Mutating a nanobody against a phage terminase small subunit

The target is the phage terminase small subunit from Enterobacterales.

Target sequence: MQLSPAQRHSARIEAERLLRQQQSLDTETSLHIQIVALEKDVAAAAAIESRAERMEFKRDVLLPRWMPTAQSWLEGDSVQQNPVFAWCVVWLFDTGQFDQALDWADVAIQRGQETHKR

Starting nanobody, numbered sequentially along the chain: QVQLQESGGGLVQAGGSLRLSCAASGSIFDDVIFGWYRQAPGKEREFVAAINPEGATYYRDSVKGRFTISRDNAKNTVYLQMNSLKPEDTAVYYCAAYWVVEGRFIRYWGQGTQVTVSS

The two are predicted to dock like this:
């Protein structure tokens, strides 16, 4: 998005306000929307034939896209299924980020997380 | 059910080498990730090395360059070659297998093998 510095500042302030509001009002709907987007991303990664390009896509596109959501869920006390968190664990393993991957895998097992819901 | 059996541990002088093996048996899936962990007395278990199904390897920083993980998929066996051993490498070494079955994370541990590095 090509915005001026002043426009970027104003957009950031508004995004922060909207994020707080959205988190308090519509968490369940947001999760369903996220799962649809997540499934498209999983399929996109699987469609990349080159192993090197697939790893780079996971490292450079998928993890930056989904880590904030996964980290926010991790910091809560929820044991509810969150496939975003579970797929981030898989991608951390796939991209060699093992210190974080192992810590998060332990949480995934402890909280019964799965990469998809039926 | 998966069973993991470690072997190759023992007592070695500082600067020496050991090779650990971990044989996996049972219902092994193609997408399994094998890893080695270690636990010294009074400390938490810590990651040492891992190898994914495609052969990519990952190491704890303190062992990088000294330890090498490898796998033989035909034998479902994973190895840890440990060179230039130091007293701080003394621990029980555990083999682990991770994979996702029907969307669920599953992890199995081996029984552990003692590695003791004397100064």
């Amino acid at each position: 998005m090509q915005l001026s510095p002043a426009q970027r500042h104003s957009a950031r302030i508004e995004a922060e306000r909207l994020l707080r509001q959205q988190q308090s009002l519509d968490t369940e709907t947001s999760l369903h929307i996220q799962i649809v987007a997540l499934e498209k991303d999983v399929a996109a990664a699987a469609a990349i034939e080159s192993r090197a390009e697939r790893m780079e896509f996971k490292r450079d596109v998928l993890l930056p896209r989904w880590m904030p959501t996964a980290q926010s869920w991790l910091e809560g006390d929820s044991v509810q299924q969150n496939p975003v968190f579970a797929w981030c664990v898989v991608w951390l393993f796939d991209t060699g980020q093992f210190d974080q991957a192992l810590d998060w895998a332990d949480v995934a097992i402890q909280r019964g997380q799965e990469t998809h819901k039926r | 059910q998966v069973q993991l059996q470690e072997s190759g541990g023992g007592l070695v002088q500082a600067g020496g080498s050991l090779r650990l093996s971990c044989a996996a048996s049972g219902s092994i899936f193609d997408d399994v990730i094998f890893g080695w962990y270690r636990q010294a007395p009074g400390k938490e278990r810590e990651f040492v090395a891992a190898i994914n199904p495609e052969g990519a390897t990952y190491y704890r920083d303190s062992v990088k360059g000294r330890f090498t993980i490898s796998r033989d998929n035909a034998k479902n066996t994973v190895y840890l070659q440990m060179n230039s051993l130091k007293p701080e490498d003394t621990a029980v070494y555990y083999c682990a297998a991770y994979w996702v079955v029907e969307g669920r994370f599953i992890r199995y541990w081996g029984q552990g093998t003692q590695v003791t590095v004397s100064s």

All structures and binding effects here are inferred by computation, and none has been measured.

1. Y98→F + R104→E underperforms the starting design in silico. In the binder's CDR3, Y98 originally rests on target L102 and A105, while R104 lies against target E114. One mutation removes a hydroxyl and the other reverses a charge. The candidate has no reliable modelled pose, so its contacts cannot show which change matters, and the starting design stays.

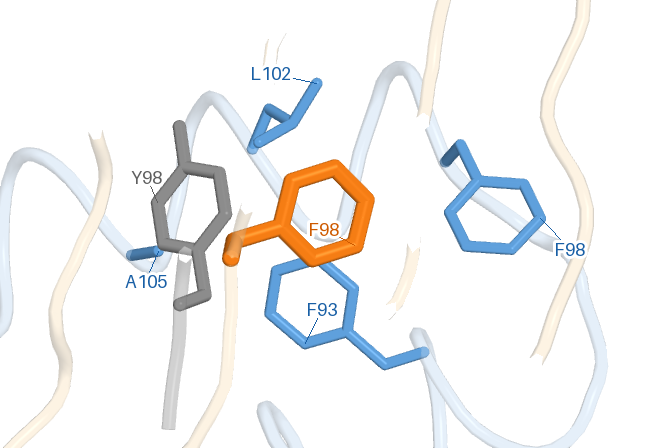
Binder Y98→F, with the old side chain in gray, the new one in orange, and target F93, F98, L102 and A105 in blue. Each close-up shows one of several predicted models, with close polar atoms joined by dashes; the description keeps to bonds found in a majority of the models.

2. G103→Y + R104→E gives a far better predicted binder than the starting design. Binder G103 offered a backbone hydrogen bond to target T115. In a shifted pose, the tyrosine lies against target I35, E39 and P83 and hydrogen-bonds to E39, while binder E104 meets target Q81. Binder V100 also gains target A86 and W87, and binder N52 bonds to the backbone of target F93, although binder E54 loses its salt bridge to target R51. The added ring plausibly buries more surface, but neither mutation is tested alone. Both are carried forward.

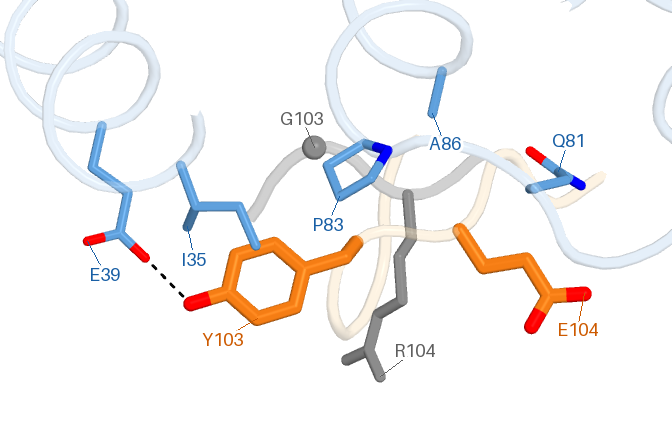
Binder G103→Y + R104→E near target I35, E39, Q81 and P83, with the old binder laid onto the new pose.

3. D31→W + F105→Y heavily underperforms the best design so far in silico. Binder D31, in CDR1, forms salt bridges with target R51 and R54, which tryptophan cannot replace. Binder F105, in CDR3, sits among target A86, V89, V90, F93 and A105, a nonpolar patch where a hydroxyl may be costly to bury. Either could explain the result, but no dependable pose emerges to tell them apart.

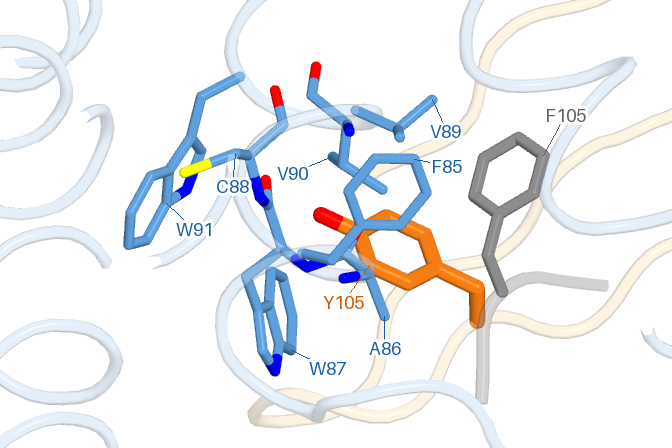
Binder F105→Y laid onto the earlier pose, beside target A86, W87, V89 and V90.

4. With Y58→A + E104→N, predicted binding is about unchanged. In CDR2, binder Y58 covers target F98, D99 and L102 and hydrogen-bonds to D99, whereas alanine keeps only F98. Binder N104 just grazes target Q81 and A86, where the glutamate sat against Q81. The thinner contacts do not explain the level result, though they suggest the D99 bond is dispensable here. Neither mutation is kept.

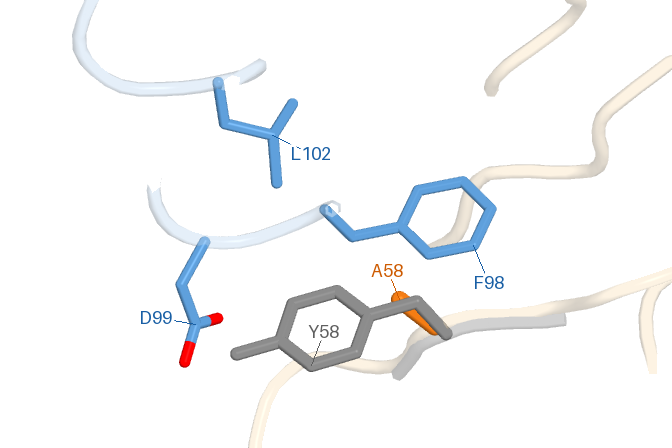
Binder Y58→A with target F98, D99 and L102.

5. P53→H + R107→L makes a much poorer predicted binder. Binder P53, in CDR2, only brushes target R51 and D94, but binder R107, in CDR3, pairs with target D106 and leans on I109. Leucine cannot make that salt bridge, and replacing proline may also change the loop's shape. Both explanations are inferences, since the candidate cannot be placed with confidence.

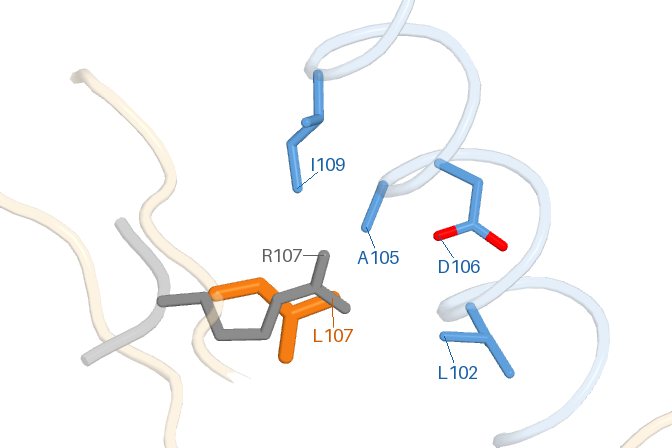
Binder R107→L beside target L102, A105, D106 and I109.

6. The candidate with E54→D + F105→W underperforms by a wide margin in silico. Binder E54, in CDR2, reaches target R51 and M55, and aspartate keeps its charge on a shorter arm. Tryptophan enlarges the binder ring that sits on target A86, V89, V90 and F93. With no trustworthy pose, this pair alone cannot separate lost reach from added bulk.

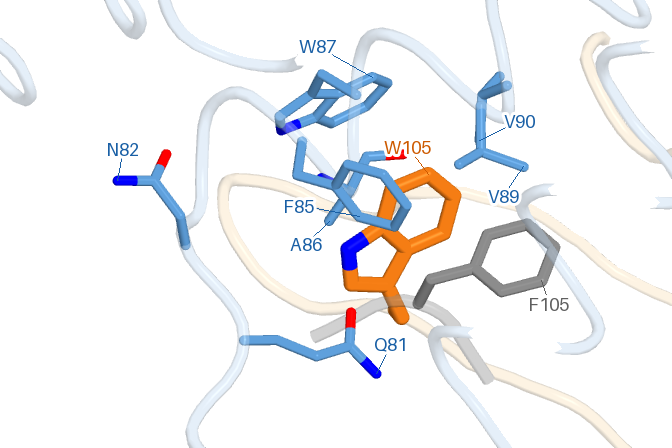
Binder F105→W laid onto the earlier pose, near target Q81, A86, V89 and V90.

7. D30→T + Y103→W comes out roughly level with the best design so far in silico. Binder D30, in CDR1, hardly reaches target R51, and threonine makes no lasting contact. Binder W103 gives up target I35 and the hydrogen bond to E39, but stays against E39 and P83 and adds L38 and W87. This site seems to accept another large aromatic residue, perhaps trading a polar bond for packing. The mutations are not carried forward.

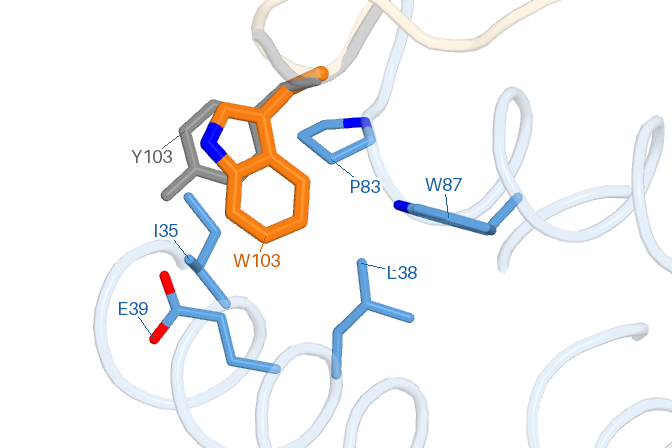
Binder Y103→W among target I35, L38, E39, P83 and W87.

8. E54→D + V100→L yields a far poorer predicted binder. The shorter binder D54 still meets target R51 but loses M55. In CDR3, binder L100 keeps valine's contacts with target A86 and W87 and adds V90, while binder Y103 comes away from target I35. Leucine may be nudging its neighbour, but E54→D has now appeared in two sharply poorer candidates, which casts suspicion on the shortened side chain.

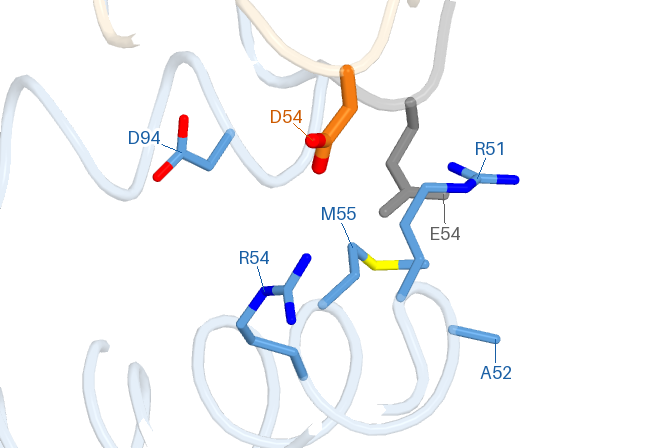
Binder E54→D with target R51, R54, M55 and D94.

9. N52→Q + E54→A strongly underperforms in silico. Binder N52, in CDR2, hydrogen-bonds to the backbone of target F93 and D94 and rests on F98. Bonds to a backbone demand precise geometry, which glutamine's extra carbon could upset. Alanine at binder position 54 also removes most of the side chain that reached target R51 and M55. The model finds no convincing pose, leaving both causes open.

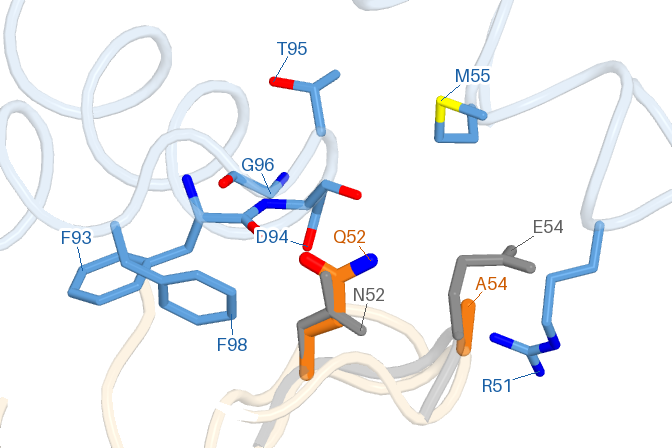
Binder N52→Q + E54→A laid onto the earlier pose, near target R51, M55, F93, D94 and F98.

10. N52→V + P53→Q is a poorer predicted binder than the best design so far. Binder V52 touches target F93, D94 and F98 but lacks asparagine's hydrogen bonds, and binder Q53 is as peripheral as the proline was. The pose moves, giving binder E54 a salt bridge to target K58 and costing binder Y58 its packing against target D99. The likely reading is that nonpolar contact does not replace the backbone bonds, though losing the proline may contribute.

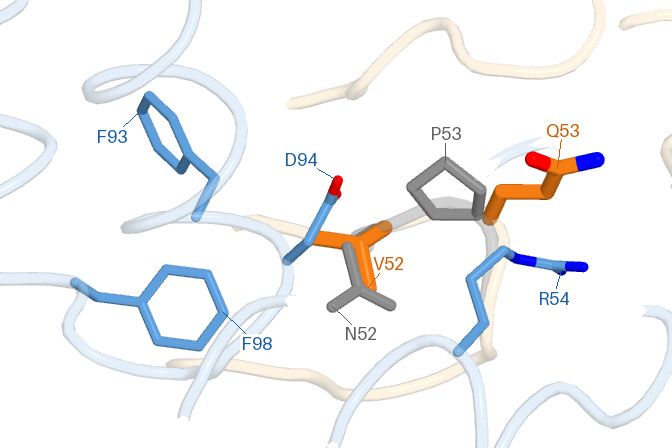
Binder N52→V + P53→Q near target R54, F93, D94 and F98, with the old binder laid onto the new pose.

11. In silico, D30→T + N52→D underperforms severely. Binder D30 has only a marginal contact with target R51, and D30→T was tolerated in candidate 7, so position 52 is the likelier cause. Aspartate matches asparagine in size but cannot donate a side-chain hydrogen bond, and it would bring negative charge near target D94 and the backbone carbonyl of F93. No reliable pose is available to check this.

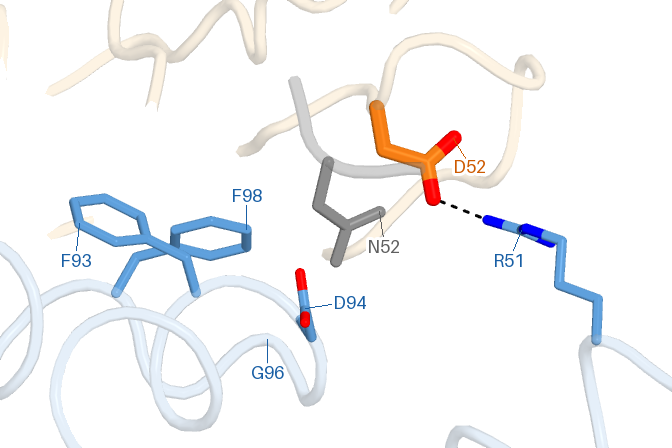
Binder N52→D beside target R51, F93, D94 and F98.

12. V100→F + R107→Y produces a much poorer predicted binder. The compact binder V100 fits against target A86 and W87, where a phenyl ring may be too bulky. Tyrosine at binder position 107 might still cover target I109, but it has no charge to pair with D106. The candidate's placement is uncertain, although it shares the loss of this arginine with candidate 5.

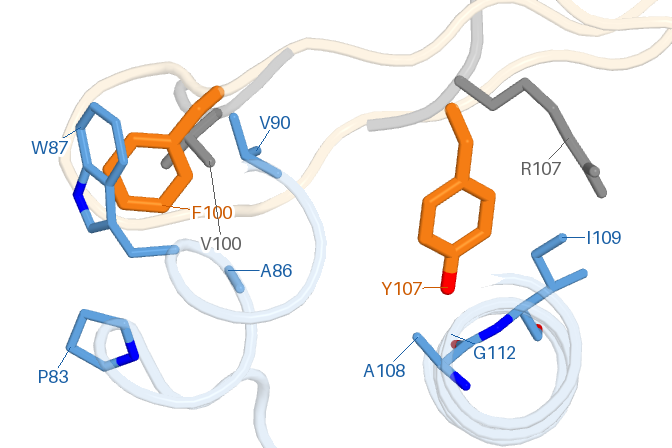
Binder V100→F + R107→Y with target A86, W87, V90 and I109.

13. F29→I + F105→W outperforms the best design so far in silico. Binder position 29, in CDR1, has no stable target contact before or after. Binder W105 keeps target A86, V89, V90 and F93, exchanges A105 for A108, and hydrogen-bonds to the backbone of A86 in place of the earlier bond to Q81. As the pose shifts, binder Y98 leaves target F93 for L102 and I109, binder Y103 gains target W87, and binder V100 loses target A86 and W87. Tryptophan appears to suit this patch, which further implicates E54→D in candidate 6, but an indirect contribution from F29→I cannot be excluded. Both mutations are carried forward.

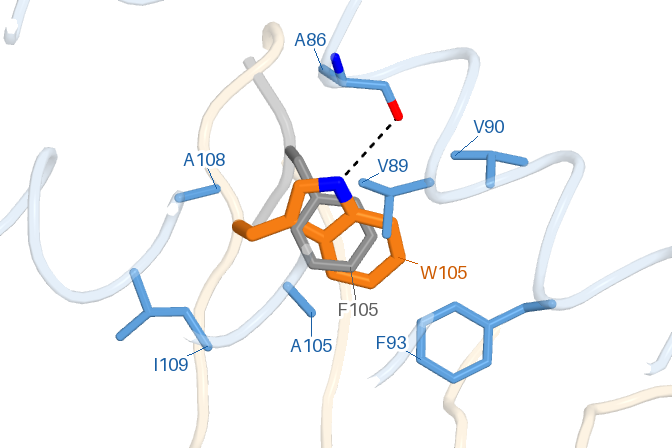
Binder F105→W among target A86, V89, V90, F93 and A108.

14. I33→V + Y58→R underperforms the updated design in silico. Binder V33, in CDR1, still touches target F93, as isoleucine did. Binder R58 stays on target F98 and turns the hydrogen bond to D99 into a salt bridge, while binder E104 loses its bond to target H116. An exposed salt bridge often gains little because both charges are already well hydrated, but the contacts do not clearly identify the cause of the decline.

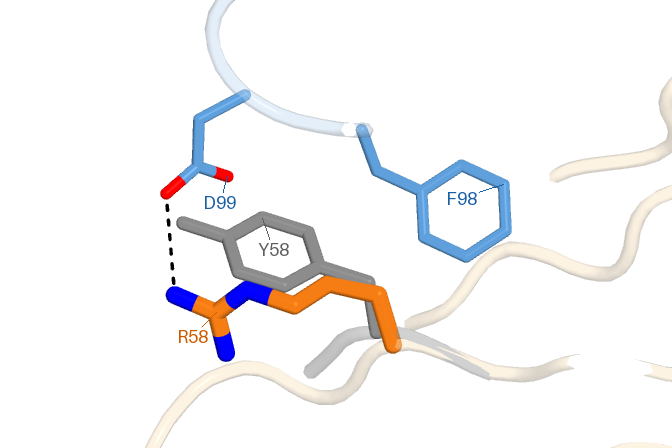
Binder Y58→R beside target F98 and D99.

15. E54→W + W105→V leaves predicted binding about where it was. Binder W54 gives up the salt bridge to target R51, but bonds to that residue's backbone and spreads over R51, M55 and D94. Binder V105 keeps target A86, V89 and A108 and adds I109, while losing V90, F93 and the bond to A86. In the shifted pose, CDR2 gains further contacts as binder Y98 and Y103 shed some, so gains in one loop may offset losses in the other. The best design so far stays as it is.

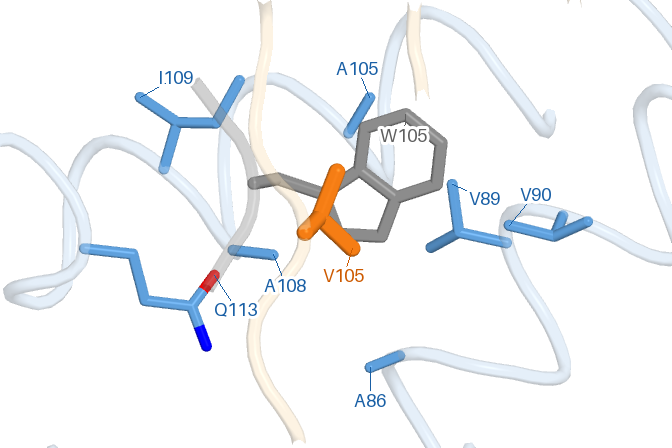
Binder W105→V with target A86, V89, V90, A108 and I109.

16. E54→G + Y103→F is a far poorer predicted binder. Glycine removes the binder side chain that pairs with target R51 and may loosen CDR2. Phenylalanine keeps the ring that binder Y103 sets against target P83, A86 and W87, dropping only the hydroxyl. Without a credible pose neither can be singled out, but the result fits the other candidates that shorten binder position 54.

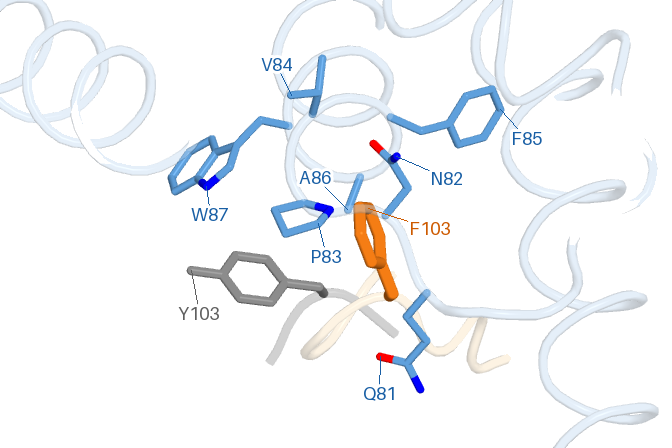
Binder Y103→F laid onto the earlier pose, near target Q81, P83, A86 and W87.

17. The E104→D + R107→L candidate underperforms sharply in silico. Binder E104 lies against target Q81 and H116 and hydrogen-bonds to H116, which aspartate may be too short to reach. Leucine again removes the charge that binder R107 offers target D106. No pose is well supported, but the repeated declines when this arginine is replaced suggest that its salt bridge matters.

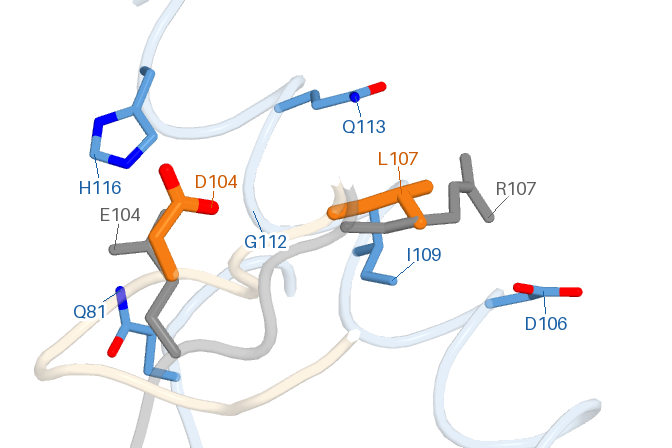
Binder E104→D + R107→L laid onto the earlier pose, with target Q81, D106, I109 and H116.

18. Y98→D + E104→D gives a much poorer predicted binder. Binder Y98 covers target L102, A105 and I109, so aspartate would put a small charged group against a nonpolar helix face, close to the acidic target D106. Shortening binder E104 could also cost the bond to target H116. The model cannot settle on a pose, and E104→D is shared with candidate 17, so it remains a suspect too.

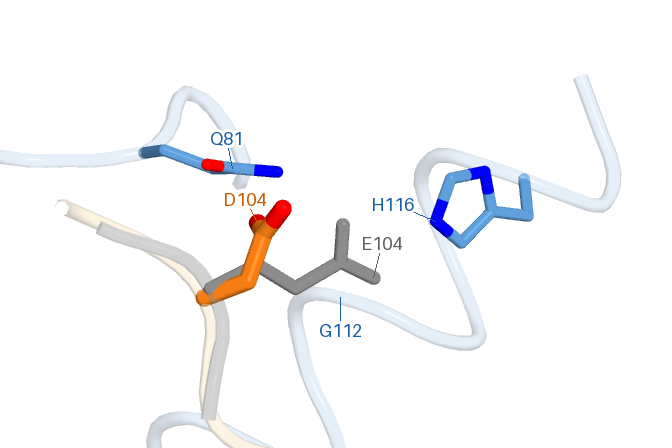
Binder E104→D laid onto the earlier pose, beside target Q81, G112 and H116.

19. A56→Q + Y58→R greatly underperforms the best design so far in silico. Binder A56 and Y58 both sit on target F98, and Y58 also hydrogen-bonds to target D99. Arginine could be accommodated in candidate 14, although that design was also poorer, whereas this one has no dependable pose. Glutamine may crowd a spot that suits alanine, or the two long side chains may interfere with each other.

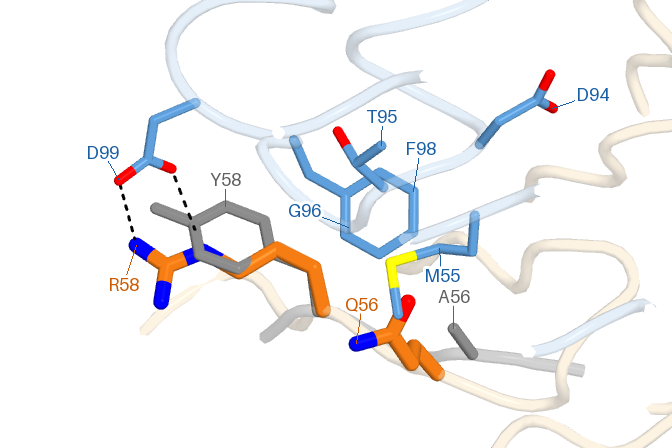
Binder A56→Q + Y58→R near target D94, G96, F98 and D99.

The best design overall is candidate 13, which carries F29→I + G103→Y + R104→E + F105→W. It is a far better predicted binder than the starting nanobody, and its interface is modelled with confidence.

Final sequence: QVQLQESGGGLVQAGGSLRLSCAASGSIIDDVIFGWYRQAPGKEREFVAAINPEGATYYRDSVKGRFTISRDNAKNTVYLQMNSLKPEDTAVYYCAAYWVVEYEWIRYWGQGTQVTVSS

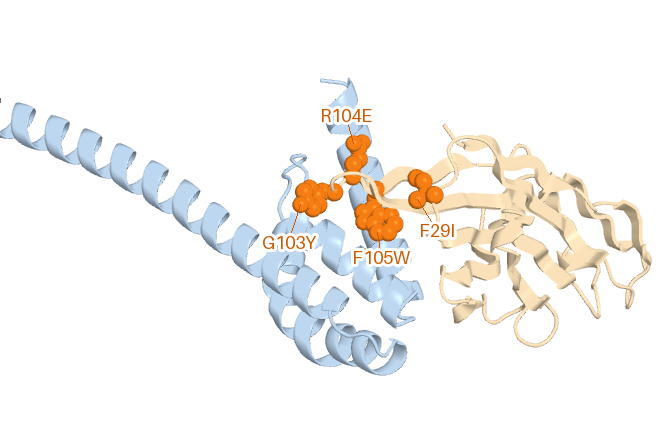
The whole final complex, with the target in pale blue, the binder in pale orange, and side chains that differ from the start as orange spheres.

For this target, the predictions favor a CDR3 that covers nonpolar helix surfaces with aromatic side chains. Binder W105 sits on target A86, V89, V90, F93 and A108, binder Y103 on target P83, A86 and W87, and binder Y98 on target L102, A105 and I109. There is some latitude, since candidates with tryptophan at binder position 103, or valine at 105 alongside E54→W, hold level. Around that core, the predictions favor long polar side chains, with binder R107 pairing with target D106 and binder E104 reaching target Q81 and H116.

On the other side of the interface, binder I33 covers target F93, framework F47 meets target L102, and binder A50, A56 and Y58 surround target F98. Here the predictions favor asparagine at binder position 52 to bond with the target backbone, and a side chain at 54 long enough to lie along target R51, as glutamate and tryptophan do.

Because the mutations come in pairs, the warnings about single positions are inferences. The predictions disfavor replacing binder N52 or R107, shortening E54, enlarging V100, and putting arginine at 58 or aspartate at 104. On thinner evidence, they also favor keeping binder position 56 small and keeping charge away from position 98.